# Fitting an antibody to the YcgL protein HCH_02617

The surface this antibody covers is a patch of β-strands on HCH_02617, a YcgL domain-containing protein from Hahella chejuensis. Aromatic and aliphatic side chains lie along the strands, with charged groups among them and in nearby loops.

Target sequence: MTPDRRLISIFRSSKKEEMYVYVDKKQGVGALPEALLQLFGKPQHVFDLLLTKEKPLARADAAEVMSAIDEKGFYLQMPPVQDDYMMDVVRAREQTPAVGRKDLDD

Starting antibody Fv: VH: QVQLVQSGAEVKKPGASVKVSCKASGYAFLYRNINWMRQAPGQGLEWMGWIKASNGETTYADKFQGRVTFTLDTSISTAYMELSRLRSDDTAVYYCARQRPFTNNLDYWGQGTLVTVSS VL: DVVMTQSPLSLPVTLGQPASISCRSSQSLLYDGLNNMLHWYLQKPGQSPQLLIYLASNRESGVPDRFSGSGSGTDFTLKISRVEAEDVGVYYCMQGLQTPYTFGQGTKLEIK

All structures and binding changes here are computational predictions, not laboratory observations. Numbering is sequential along each chain.

At the start, heavy F102 rests against target I10, Y20 and F47, while heavy T103 and light Y31, N35, M37 and L55 also gather around target F47. Each design is built on the reference, the best so far, and compared with it.

## Heavy Y31→D and light N35→W

Problem: What happens with an acid in CDR-H1 and a large ring in CDR-L1?

Solution: Computed binding goes down sharply. Heavy Y31 had touched target E18, P80 and V81, and light N35 had hydrogen-bonded to the target D48 backbone. The mutant cannot be placed reliably. Charge repulsion and crowding are plausible causes, but neither mutation can be singled out.

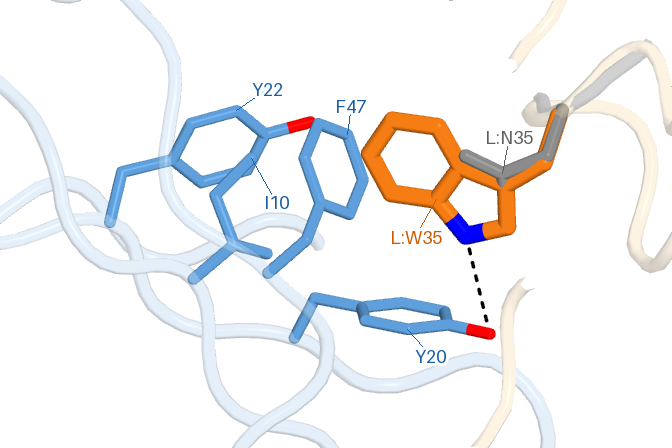
Light N35→W near target Y20 and F47, with the old side chain gray, the new one orange and target residues blue. The close-ups each come from a single predicted structure, whose polar contacts are dashed; only those that persist from model to model count as bonds in the text.

## Heavy R32→N and P101→I

Problem: What comes of removing a CDR-H1 charge and a CDR-H3 proline?

Solution: Computed binding holds level, so the reference stays. Heavy position 32 trades its salt bridge with target E18 for a hydrogen bond, while heavy I101 settles against target Y20 and R59. Losses and gains may cancel.

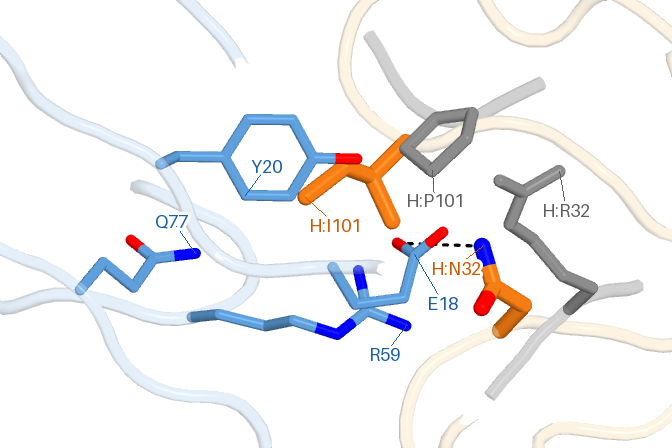
Heavy R32→N and P101→I with target E18, Y20 and R59.

## Heavy A53→P

Problem: Does a rigid proline in CDR-H2 matter?

Solution: Computed binding hardly moves, and alanine stays. Neither residue makes lasting contact with the target, although the pose shifts.

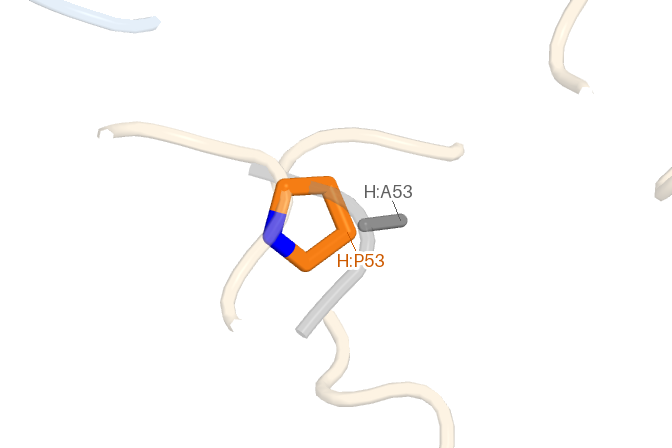
Heavy A53→P, with no target residue close enough to draw.

## Heavy Y31→F and T103→I

Problem: How do more hydrophobic residues fare in CDR-H1 and CDR-H3?

Solution: Computed binding goes far down. Both mutations remove hydroxyls at the interface: heavy Y31 had hydrogen-bonded to the target P80 backbone, and heavy T103 had leaned on target F47. Without a dependable new pose, the cause remains uncertain.

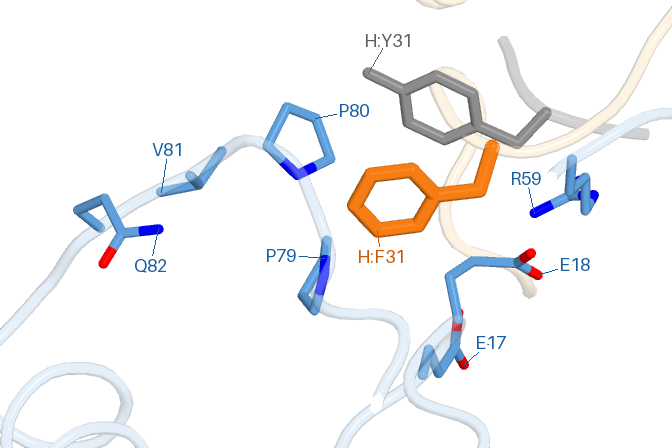
Heavy Y31→F with target E18, P80 and V81.

## Heavy R100→D

Problem: What does reversing a charge in CDR-H3 do?

Solution: Computed binding goes up, making this the reference. Arginine had no stable contact, and aspartate only grazes target V46. Target R12 is nearby, so relief of charge repulsion is a reasonable inference. As the pose shifts, heavy R32 gains a hydrogen bond to target Y20, while light D32 loses its salt bridge to target K55.

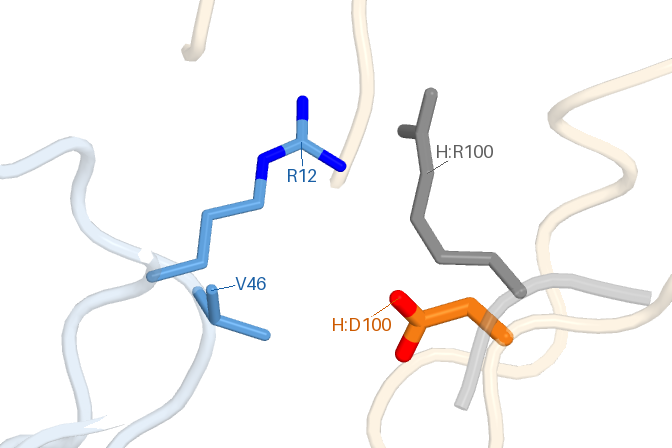
Heavy R100→D with target R12 and V46.

## Heavy D100→I

Problem: How does a hydrophobic residue do at the same position?

Solution: Computed binding drops steeply, so aspartate stays. No trustworthy pose emerges. The faint former contact with target V46 hardly explains this, but a preference for negative charge near target R12 could.

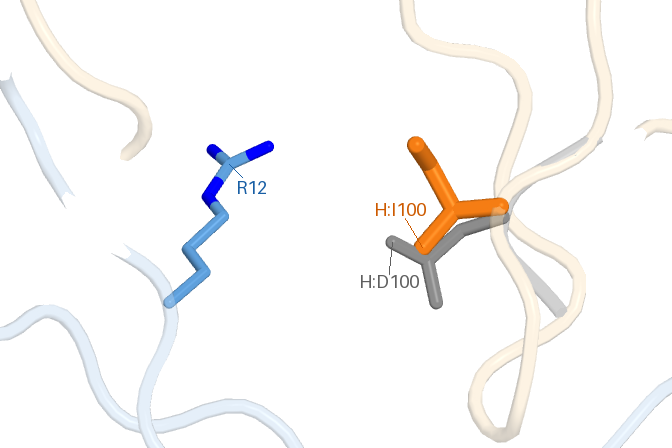
Heavy D100→I with target R12.

## Heavy F102→Y and T103→S

Problem: What if CDR-H3 gains a hydroxyl and loses a methyl?

Solution: Computed binding goes down. Heavy Y102 hydrogen-bonds to target Y22 but gives up phenylalanine's packing against target Y20. Heavy S103 only brushes target V46, where threonine had rested. This pair alone cannot assign the blame.

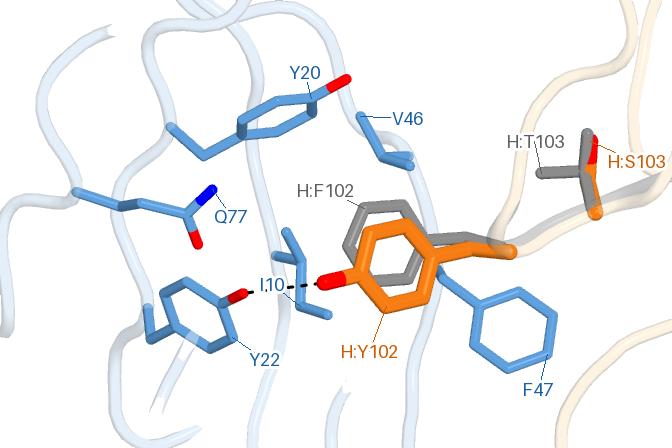
Heavy F102→Y and T103→S with target Y20, Y22, V46 and F47.

## Heavy Y27→S

Problem: What follows from removing this CDR-H1 ring?

Solution: Computed binding is essentially unchanged, as is the reference. Tyrosine only skimmed target E18 and Q82, and serine still skims the latter. Salt bridges appear elsewhere without a clear net benefit.

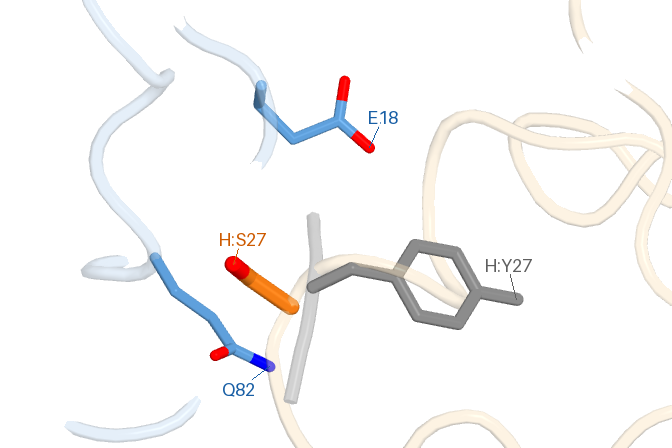
Heavy Y27→S with target E18 and Q82.

## Heavy Y108→G and light N35→D

Problem: How does a CDR-H3 glycine combine with a CDR-L1 acid?

Solution: The pair sends computed binding down. Light D35 keeps asparagine's contacts but puts negative charge beside target D48, suggesting repulsion. Heavy G108 loses a marginal contact with target E17 and may loosen the loop. New salt bridges to target R12 do not compensate.

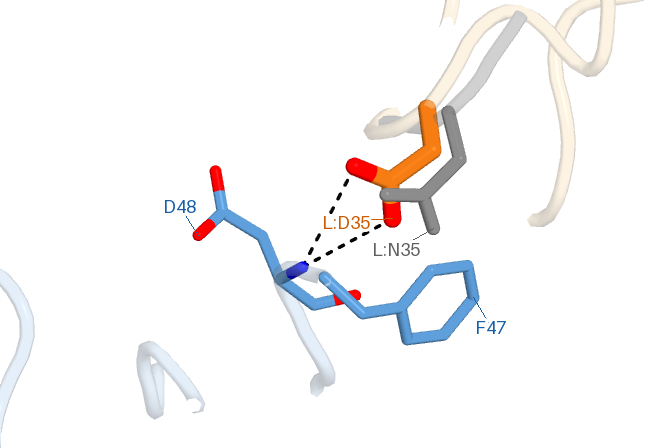
Light N35→D with target F47 and D48.

## Light M37→V and R59→Q

Problem: What about a shorter residue in CDR-L1 and one less charge in CDR-L2?

Solution: Computed binding edges down. Light M37 lay against target F47, whereas valine meets target V99 in a shifted pose. Light position 59 keeps its backbone hydrogen bond to target Q44. Reduced packing on target F47 may contribute.

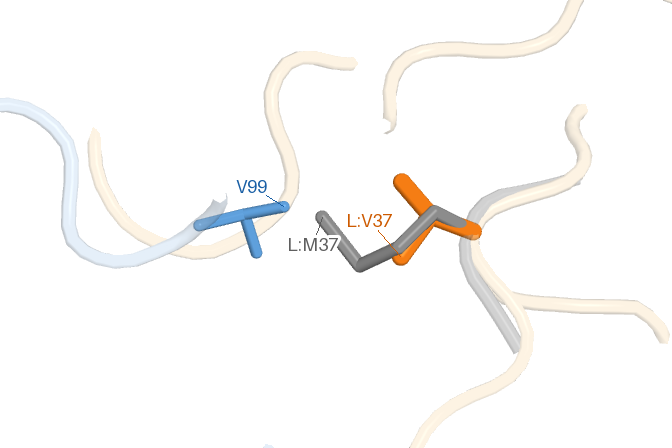
Light M37→V with target V99.

## Heavy T103→S and light D32→E

Problem: Suppose a CDR-H3 side chain shrinks while a CDR-L1 acid lengthens?

Solution: Up goes computed binding, and both mutations join the reference. Light D32 had no lasting contact, but glutamate, one methylene longer, forms a salt bridge with target K55. Heavy S103 gives up packing on target V46, and heavy R32 gains a bridge to target E17. The added reach plausibly helps, though it is not tested alone.

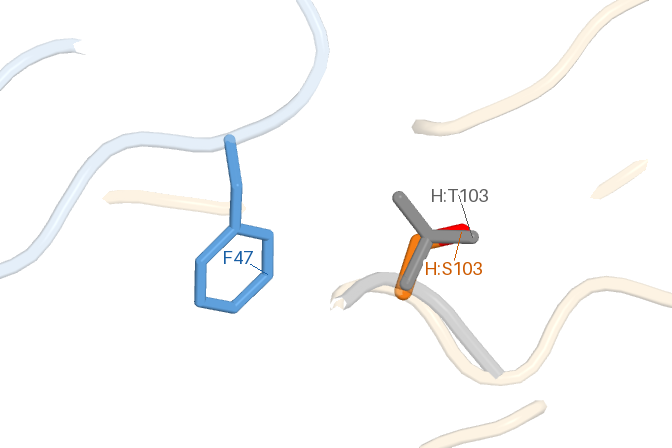
Heavy T103→S with target F47.

## Heavy F102→Y

Problem: What does this CDR-H3 tyrosine do by itself?

Solution: Computed binding goes down. The ring still contacts target I10, Y20, V46 and F47, and adds a hydrogen bond to target Y22. That bond probably fails to repay the cost of stripping water from a hydroxyl in such hydrophobic surroundings.

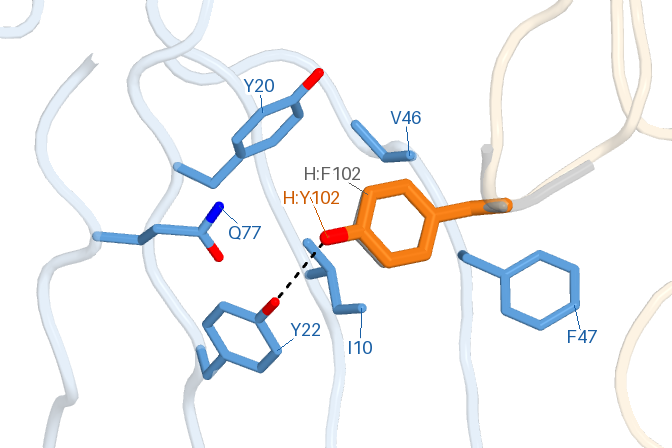
Heavy F102→Y with target I10, Y20, Y22 and F47.

## Heavy L30→M and R32→K

Problem: How do two conservative CDR-H1 mutations fare?

Solution: Computed binding stays about even, and neither is kept. Heavy M30 reaches target Y85, D88 and V89, where leucine had no regular partner. Heavy K32 keeps the salt bridge to target E17 but loses that to E18. Some light-chain contacts also disappear, perhaps offsetting the new packing.

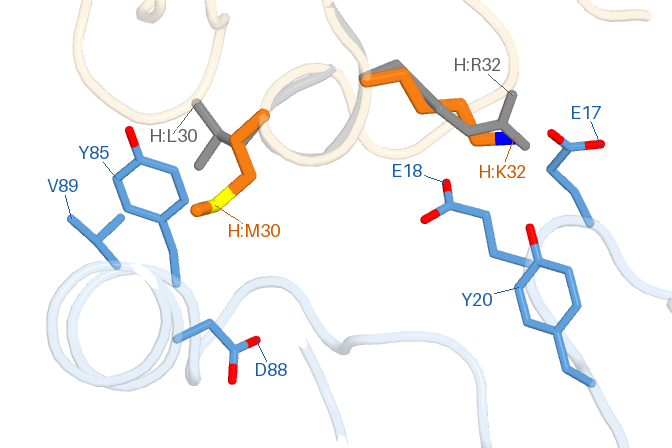
Heavy L30→M and R32→K with target E17, E18, Y85, D88 and V89.

## Heavy D100→E and light N58→D

Problem: What results from a longer acid in CDR-H3 and a new one in CDR-L2?

Solution: Computed binding rises, and this design becomes the reference. Light N58 scarcely met target H45, while aspartate sits against it and forms a hydrogen bond, a natural pairing for histidine. Heavy E100 retains the charge and the faint contact with target V46. The histidine contact may explain the gain, but either mutation could contribute.

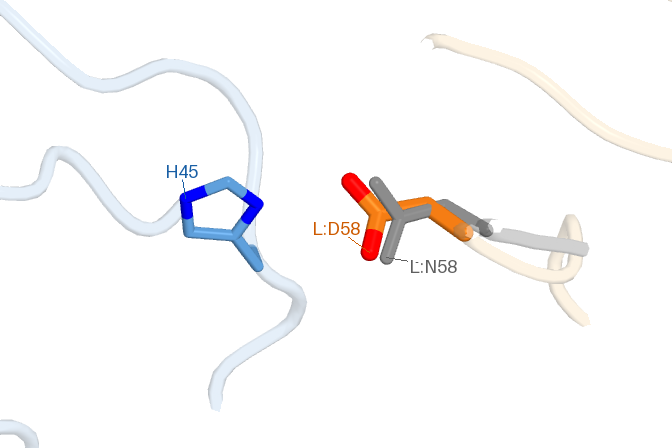
Light N58→D with target H45.

## Heavy A28→H and F102→Y

Problem: What happens when a CDR-H1 histidine accompanies the CDR-H3 tyrosine?

Solution: Computed binding goes down. Heavy H28 presses against target E18 and hydrogen-bonds to the target P80 backbone, where alanine made only glancing contact. Heavy Y102 again bonds to target Y22 but loses packing on target Y20 and V46. Its earlier result makes tyrosine the likelier cause.

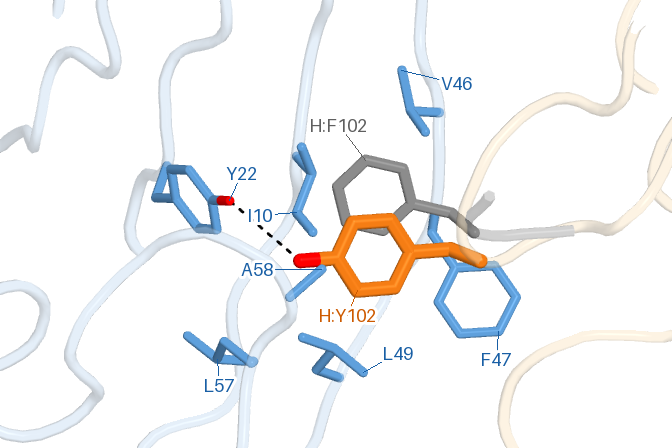
Heavy F102→Y with target I10, Y22, V46 and F47.

## What the target asks of a binder

The best design overall: VH: QVQLVQSGAEVKKPGASVKVSCKASGYAFLYRNINWMRQAPGQGLEWMGWIKASNGETTYADKFQGRVTFTLDTSISTAYMELSRLRSDDTAVYYCARQEPFSNNLDYWGQGTLVTVSS VL: DVVMTQSPLSLPVTLGQPASISCRSSQSLLYEGLNNMLHWYLQKPGQSPQLLIYLASDRESGVPDRFSGSGSGTDFTLKISRVEAEDVGVYYCMQGLQTPYTFGQGTKLEIK

It carries heavy R100→E and T103→S with light D32→E and N58→D. Its computed binding is far above the start's, and its interface is confidently predicted.

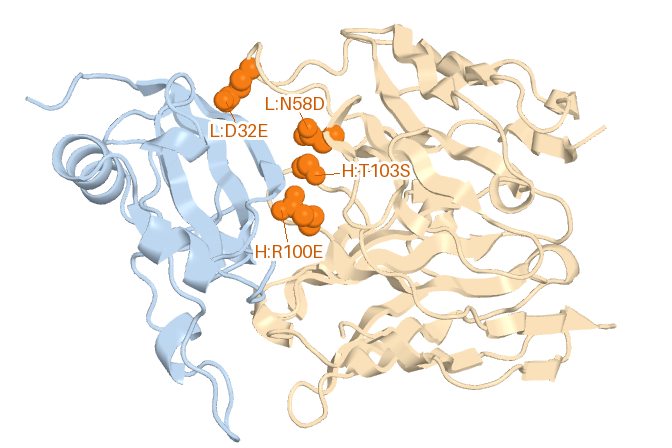
The whole final complex, target pale blue and binder pale orange, with side chains that differ from the start as orange spheres.

The predictions favor a hydrophobic center: phenylalanine at heavy 102 against target I10, Y20, V46 and F47, with light Y31, M37 and L55 also around target F47. Beside these, light L34 covers target L7, L49 and L50, and neutral light N35 bonds to the target D48 backbone.

Around this center they favor complementary polar partners. Heavy R32 pairs with target E17 and E18, light E32 with target K55, and light D58 with target H45. Heavy 100 does best as an acid, probably because of target R12, and heavy Y31 lies against target R59 and P80.

They argue against tyrosine at heavy 102 and arginine or isoleucine at heavy 100. Less certainly, since the evidence comes from paired mutations, they discourage replacing heavy Y31, shortening light M37, or putting bulk or negative charge at light 35.